# Nanobody recognition of an Activator of Hsp90 ATPase homologue

The surface covered by the binder is a pocket of strands and helices, bordered by loops, on the Activator of Hsp90 ATPase homologue 1/2-like C-terminal domain-containing protein from Pseudonocardiaceae. The binder is a 121-residue nanobody that reaches in with CDR3 while CDR2 and framework residues meet the rim. All structures and outcomes described here are computed, not measured.

Target sequence: MVDTSRKLQASKVIGAPADKIFELLSDPKRHADLDDAGMLRGPEGDAPPIGGIGQVFTMNMHQDALGDYRMVNTVTAYQPASRIGWAPAMDPTCDLASKLGDMDASGHTFTYDLAEEDGGTRVTQTYEWMSVHDEEFLKLFPVVSEKDLNATLDKIESAVS

Starting nanobody: QVQLQESGGGLVQPGGSLRLSCAASGFTVSDSAMSWVRQAPGEGREWVSVIKAYGGNTYYVDSVKGRFTIARDNVKNTLYLLMDSLKSDDTAVYYCAKPRGSSIGDFGFYWGQGTQVTVSS

Predicted structure:
Amino acid sequence: MVDTSRKLQASKVIGAPADKIFELLSDPKRHADLDDAGMLRGPEGDAPPIGGIGQVFTMNMHQDALGDYRMVNTVTAYQPASRIGWAPAMDPTCDLASKLGDMDASGHTFTYDLAEEDGGTRVTQTYEWMSVHDEEFLKLFPVVSEKDLNATLDKIESAVS
Amino acid sequence: QVQLQESGGGLVQPGGSLRLSCAASGFTVSDSAMSWVRQAPGEGREWVSVIKAYGGNTYYVDSVKGRFTIARDNVKNTLYLLMDSLKSDDTAVYYCAKPRGSSIGDFGFYWGQGTQVTVSS
């Protein structure tokens, strides 16, 4: 049994077909364009489009206070034109220990559900942290706010317009 | 622009007290979880205390429970750490931290420059 205190959602109707929004979200090379916080620096390697559950894509990251690091994302949901999501985890080979200690920054997910309706596609983003096991990391949640979720939805709208 | 500025550190004898301050700008401190994090020489960073936005619940690492109090003053837009019964093991640089997130970019933090606390006998 899990309560809703470990979940945030935001939703927006975007005036574009679901398959166009799904194509955008399934392309790690386009993710930096959706980042209102300006932390993404692009995927590691050739980063093919997301094609199924279990696929891994690694994102280069930068924050002035943390320096350069990487997030290793594992795809947790994939239904063409209707659902896509992944679980980020910090790449343990990055020298981030001096900034975060031994914190295991994993166990949270972002999932997008796309449902066509009058006027476009309803895009619902769900942020969950039910599987976060590191007690210090858990106490920081939510790190991403509902305002941040809405900002990403606004960026998606701009990118498909 | 989000900015965090820590102050109030210094040299203190064991058993002494300090109040650390974190002046915040670019956001309202009550609308965000806020943290104090410390780093001792040669160590990784340790999350000392968190005060959450929703409900204002607080957390403390076990080594400081009963001695440290996290608080915020929404009028001054300032986060505090009230430190009592200081021990030599509390010697560290103390940082104020605020979540910085994007649902596509995942988690991040703004940090201040830190303030040094030295507890020496």

Numbering is sequential along each chain and follows no antibody scheme. Each step makes replacements in the parent, the best nanobody so far, and is judged against it.

## CDR3 in the pocket

Step 1 combines Arg100Tyr, Ile104Leu and Asp106Gly. Binder Arg100 touches target Ala37 and Met39, Ile104 lies against target His31, Leu34, Asp35 and Trp86, and Asp106 hydrogen-bonds to target His108 amid Met71, Pro88 and Phe110. The modelled interface improves, and the variant becomes the parent. Tyr100 hydrogen-bonds to target Gln63, the Leu104 backbone bonds to target Trp86, and Gly106 makes little contact. Removing a charge from largely nonpolar surroundings may help, although no replacement is isolated.

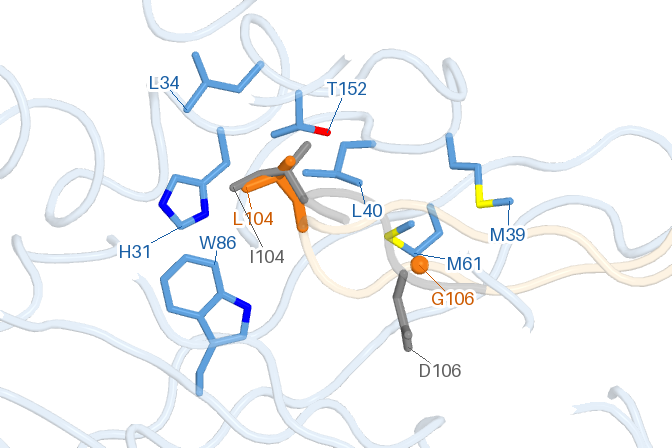
Ile104Leu and Asp106Gly, with old side chains gray, new ones orange, and target residues including His31, Met61 and Trp86 blue. Only one of the repeated predictions is pictured each time, with dashes for its possible hydrogen bonds; the text follows the consensus of the predictions, so the two can differ.

Step 2 introduces Leu104Met where leucine contacts target His31, Leu34, Leu40 and Trp86. The replacement is predicted to be tolerated, without clear gain, so the parent stays. Methionine keeps these neighbors and adds target Asp35 but loses the backbone bond, suggesting that either flexible hydrophobic residue fits.

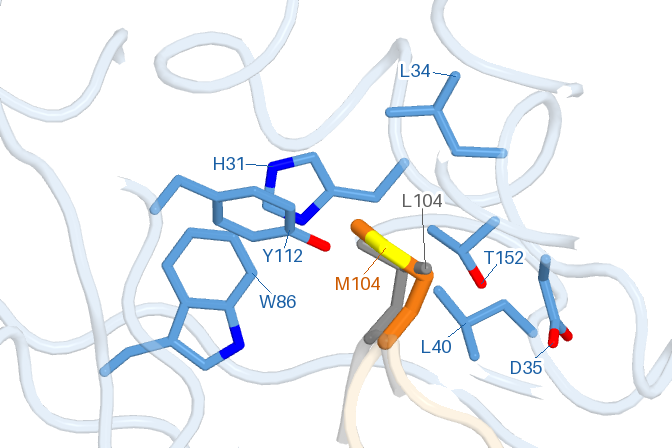
Leu104Met among target His31, Leu34, Asp35, Leu40 and Trp86.

Step 3 makes Ser103Gly, Leu104Phe and Gly108Glu. Binder Ser103 hydrogen-bonds to target Gln125 and Thr152, Leu104 sits beside target Trp86, and Gly108 grazes target Leu66 and Tyr69. The set is predicted to impair binding and is dropped. Gly103 loses the Thr152 bond, Phe104 reaches target Leu25 and Tyr112, and Glu108 rests on Leu66 and Tyr69. Crowding by the ring or a charge on this hydrophobic patch could be responsible.

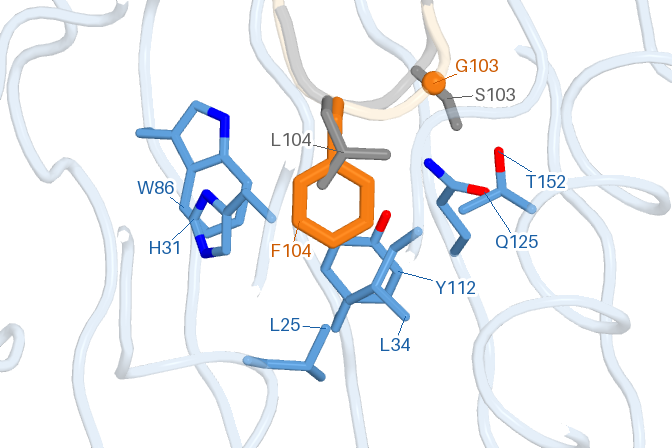
Leu104Phe and Ser103Gly with target Leu25, Trp86, Tyr112 and Gln125.

Step 4 brings Ser30Gly, Ser103Ala and Gly108Tyr. Ser30, in CDR1, has no steady partner, while Ser103 bonds to target Gln125 and Thr152 and Gly108 makes only glancing contacts. The combination is predicted to be advantageous and is carried forward. Tyr108 lies against target Leu66, Tyr69, Met90, Leu96 and Leu100 and hydrogen-bonds to the Leu96 backbone. Ala103 keeps a backbone bond to Gln125, and Gly30 remains uninvolved. Covering the hydrophobic patch plausibly contributes, though this step cannot apportion credit.

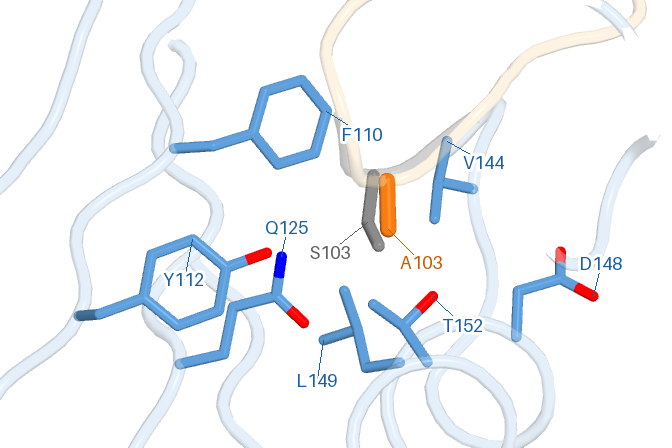
Ser103Ala beside target Phe110, Gln125 and Thr152.

Step 5 tests Ser102Trp, Tyr108Gln and Phe109Leu. Binder Ser102 hydrogen-bonds to target Asp35, Tyr108 covers the hydrophobic patch, and Phe109 contacts target Leu100, Met103 and Leu140. These replacements are predicted to destabilize the complex severely, and the parent is retained. The variant cannot be placed reliably, so its contacts are unknown. Losing two aromatic rings while enlarging a small polar residue may spoil the fit.

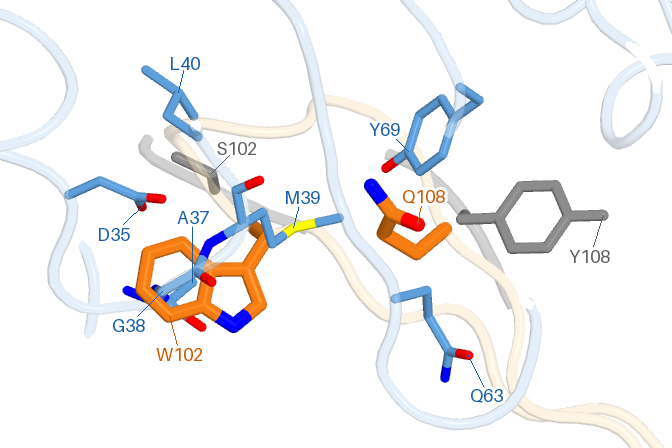
Tyr108Gln and Ser102Trp, laid onto the parent's pose, with target Asp35, Met39 and Tyr69.

Step 6 combines Ser102Phe, Gly106Asn and Tyr108Trp. In the parent, Ser102 bonds to target Asp35, Gly106 skims target Met61 and Met71, and Tyr108 bonds to the target Leu96 backbone. The modelled interface deteriorates sharply, and nothing is kept. The binder shifts and both hydrogen bonds disappear, although Asn106 gains one to target Asn73. The added bulk probably prevents CDR3 from seating as before.

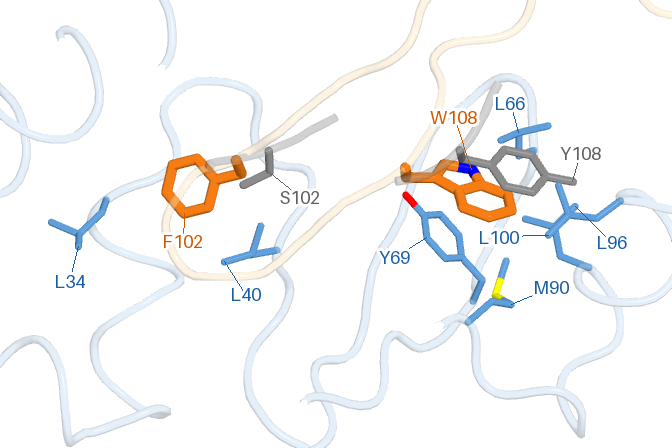
Tyr108Trp and Ser102Phe with target Leu40, Leu66, Tyr69 and Leu96.

Step 7 makes Pro99Lys, Tyr100His and Phe107Trp. Binder Pro99 touches target Leu140 and Val143, Tyr100 meets target Met39 and Gln63, and Phe107 nestles against target Ala105, Phe137 and Val143. The set is predicted to be highly damaging and is discarded. No dependable binding arrangement emerges. A charge replacing the rigid proline, or an oversized ring at 107, might disrupt the loop.

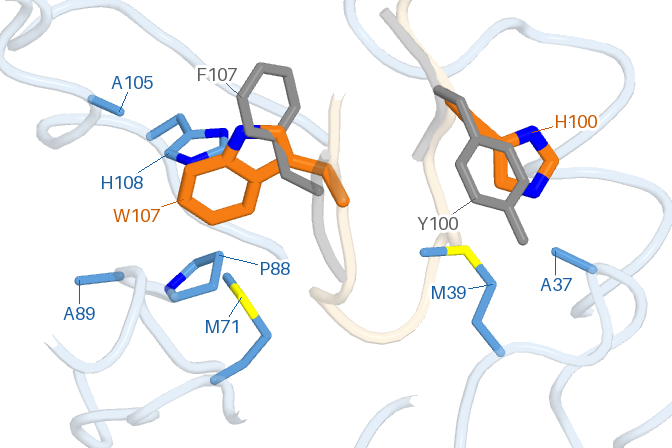
Phe107Trp and Tyr100His with target Met39, Met71, Pro88 and Ala105.

Step 8 introduces Ser102Asn, Gly105Ala and Tyr110Pro. Binder Ser102 bonds to target Asp35, Gly105 brushes target Met71, Pro88 and Phe110, and Tyr110 leans on target Gln63. Binding is predicted to be greatly impaired, leaving the parent unchanged. Asn102 preserves the Asp35 bond and Ala105 meets target Leu40, Met61 and Met71, but Pro110 makes scant contact and binder Phe107 loses its backbone bond to target Tyr69. Removing a glycine and adding a proline may distort the backbone.

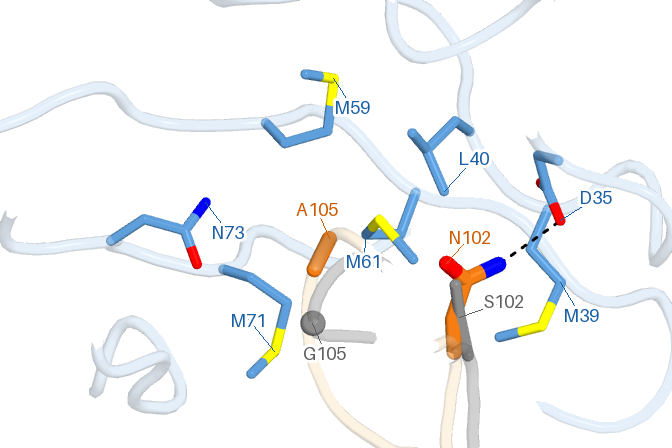
Ser102Asn and Gly105Ala near target Asp35, Leu40, Met61 and Met71.

## CDR2 and the flanks of CDR3

Step 9 applies Tyr54Glu to a CDR2 residue with no steady target contact. The change is predicted to be neutral and is not adopted. Glutamate also finds no partner, which probably explains the indifference.

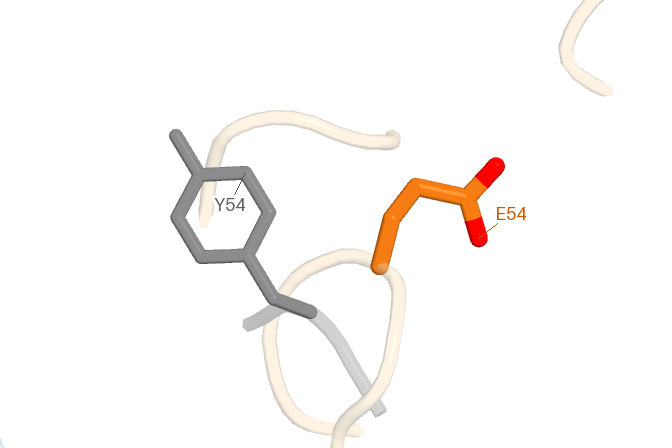
Tyr54Glu, with no target residue close enough to be drawn.

Step 10 makes Phe109Tyr alone, at the ring that contacts target Leu100, Met103 and Leu140. It is predicted to destabilize the complex strongly, so phenylalanine stays. The variant has no reliable placement. One possible reason is that the added hydroxyl is costly to accommodate among nonpolar side chains.

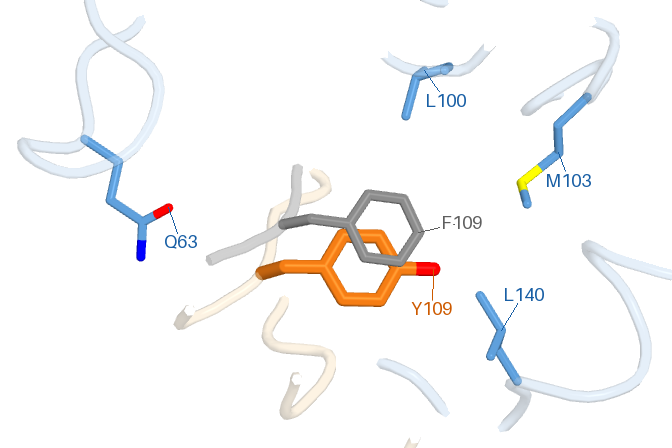
Phe109Tyr with target Gln63, Leu100, Met103 and Leu140.

Step 11 combines Val50Ala, Tyr100His and Tyr110Ile. Val50, in CDR2, rests on target Lys139 and Leu140, and both tyrosines touch target Gln63, with Tyr100 also meeting Met39. The modelled interface deteriorates, and the parent stands. Ala50 hardly reaches its neighbors, His100 retains only Met39, and Ile110 still contacts Gln63. Looser packing at the rim may account for the loss.

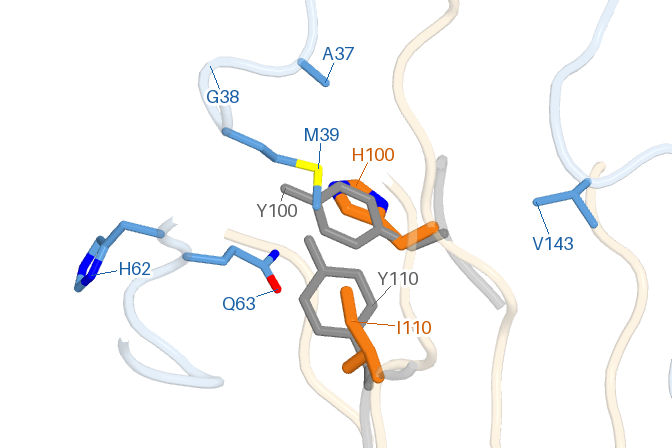
Tyr100His and Tyr110Ile near target Met39, His62 and Gln63.

Step 12 tests Tyr100Val, where tyrosine lies against target Met39 and Gln63. The replacement is predicted to improve binding and enters the parent. Val100 contacts target Met39 and Leu66, while binder Tyr110 now hydrogen-bonds to Gln63. The compact hydrophobic side chain may fit better and free Gln63 for that bond.

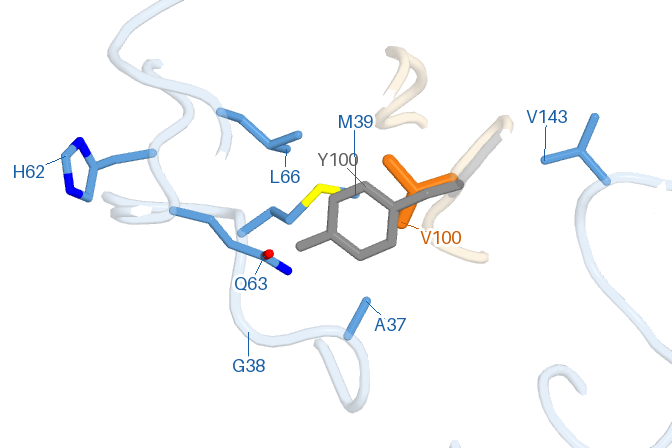
Tyr100Val beside target Met39, Gln63 and Leu66.

Step 13 brings Lys52Gln, Val100Tyr and Phe109Tyr. Lys52, in CDR2, touches target Lys139 and bonds to the Phe141 backbone. Val100 meets target Met39 and Leu66, and Phe109 meets target Leu100, Met103 and Leu140. The trio is predicted to be severely damaging and is set aside. Gln52 bonds to the Lys139 backbone instead, Tyr100 moves to target Ala37 and Asp148, and Tyr109 loses Met103. Steps 10 and 12 suggest that both tyrosines contribute.

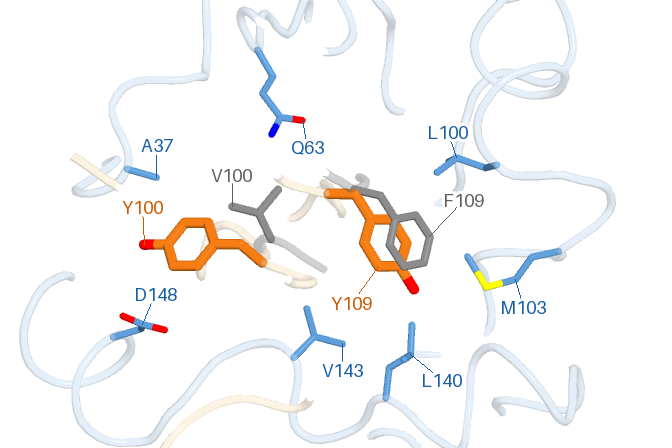
Phe109Tyr and Val100Tyr with target Ala37, Leu100, Leu140 and Asp148.

Step 14 joins Pro99Leu to Val100Tyr and Phe109Tyr. Binder Pro99 rests on target Val143, and the other two have the nonpolar partners just described. A large loss of binding is predicted, and the parent remains. No trustworthy pose is available. Because Phe109Tyr alone behaves similarly, the cost of losing proline cannot be judged.

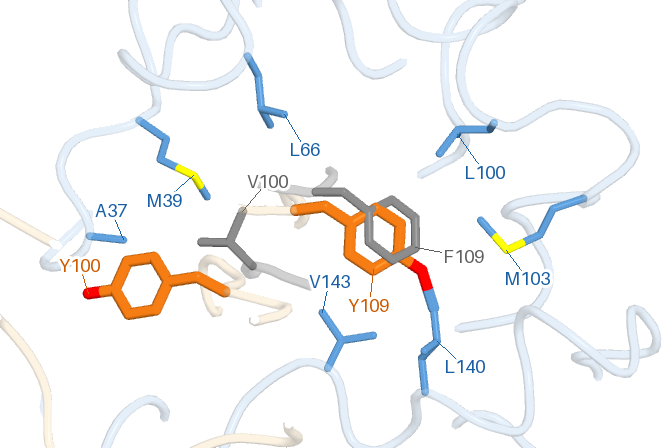
Phe109Tyr and Val100Tyr with target Met39, Leu66, Met103 and Leu140.

## The hydrophobic patch and the rim

Step 15 makes Tyr108Gly, at the ring spanning target Leu66, Tyr69, Met90, Leu96 and Leu100. This reversion is predicted to destabilize the complex, so tyrosine is kept. Glycine only grazes the patch, the Leu96 hydrogen bond vanishes, and binder Val100, Phe109 and Tyr110 lose contacts. The tyrosine thus appears both to cover the patch and to support its neighbors.

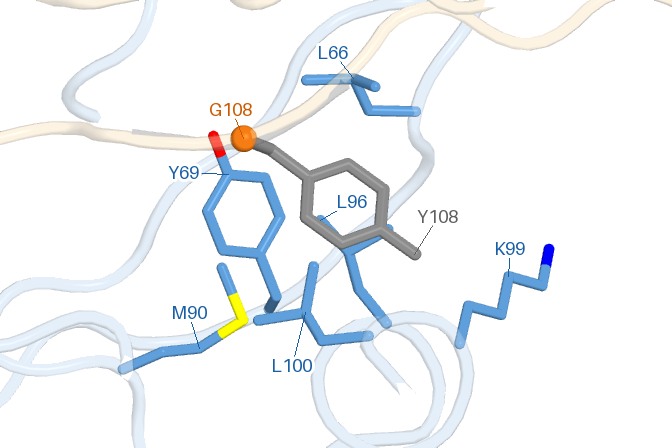
Tyr108Gly facing target Leu66, Tyr69, Met90 and Leu96.

Step 16 combines Ala33Thr, Lys52Gln and Val100Tyr. Ala33, in CDR1, just reaches target Leu140, Lys52 bonds to the target Phe141 backbone, and Val100 contacts target Met39 and Leu66. The set is predicted to impair binding and is not retained. Thr33 settles against Leu140, Gln52 bonds to the target Lys139 backbone, and Tyr100 lacks the Leu66 contact. Undoing step 12 could explain the decline, leaving the other replacements unresolved.

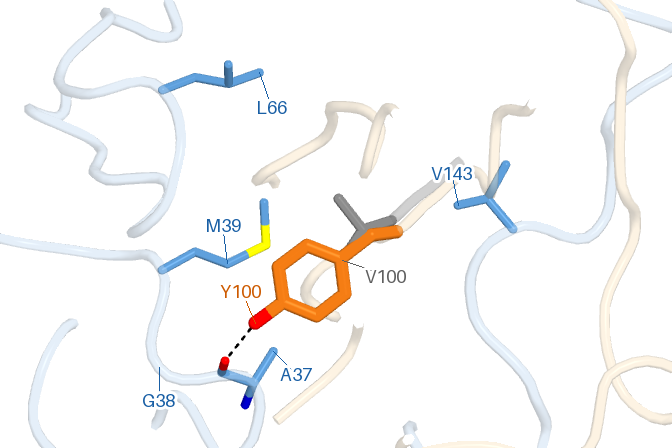
Val100Tyr near target Met39, Leu66 and Val143.

## The whole interface

The best design is the product of step 12, carrying Ser30Gly, Arg100Val, Ser103Ala, Ile104Leu, Asp106Gly and Gly108Tyr. Its interface is confidently modelled, and it is predicted to bind far better than the starting nanobody.

Final nanobody: QVQLQESGGGLVQPGGSLRLSCAASGFTVGDSAMSWVRQAPGEGREWVSVIKAYGGNTYYVDSVKGRFTIARDNVKNTLYLLMDSLKSDDTAVYYCAKPVGSALGGFYFYWGQGTQVTVSS

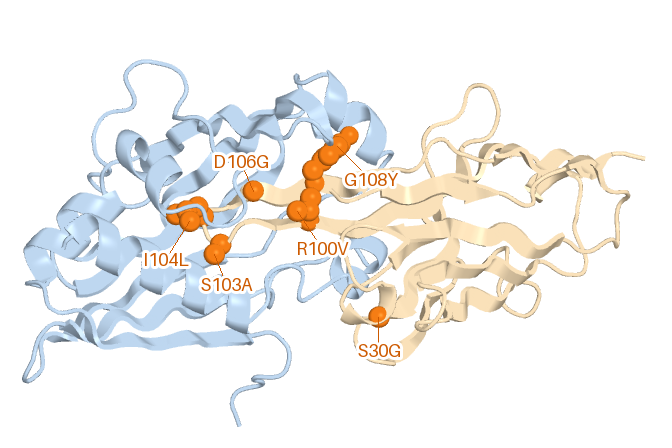
The final complex, with the target pale blue, the binder pale orange, and side chains that differ from the start as orange spheres.

The predictions favor a largely hydrophobic CDR3 whose side chains match the space available. Single replacements support valine over tyrosine at 100, leucine or methionine at 104, tyrosine over glycine at 108, and, most strongly, phenylalanine over tyrosine at 109. Binder Pro99 and Phe107 add nonpolar contacts, Ser102 and Tyr110 hydrogen-bond to target Asp35 and Gln63, and binder Trp47, Val50, Lys52 and Tyr59 line the rim. Position 54 appears to matter little.

Less certainly, because the evidence comes from combined replacements, the predictions favor small residues at 102, 103, 105 and 106. They argue against charges at 99, 106 or 108, larger rings at 104, 107 or 108, and proline at 110.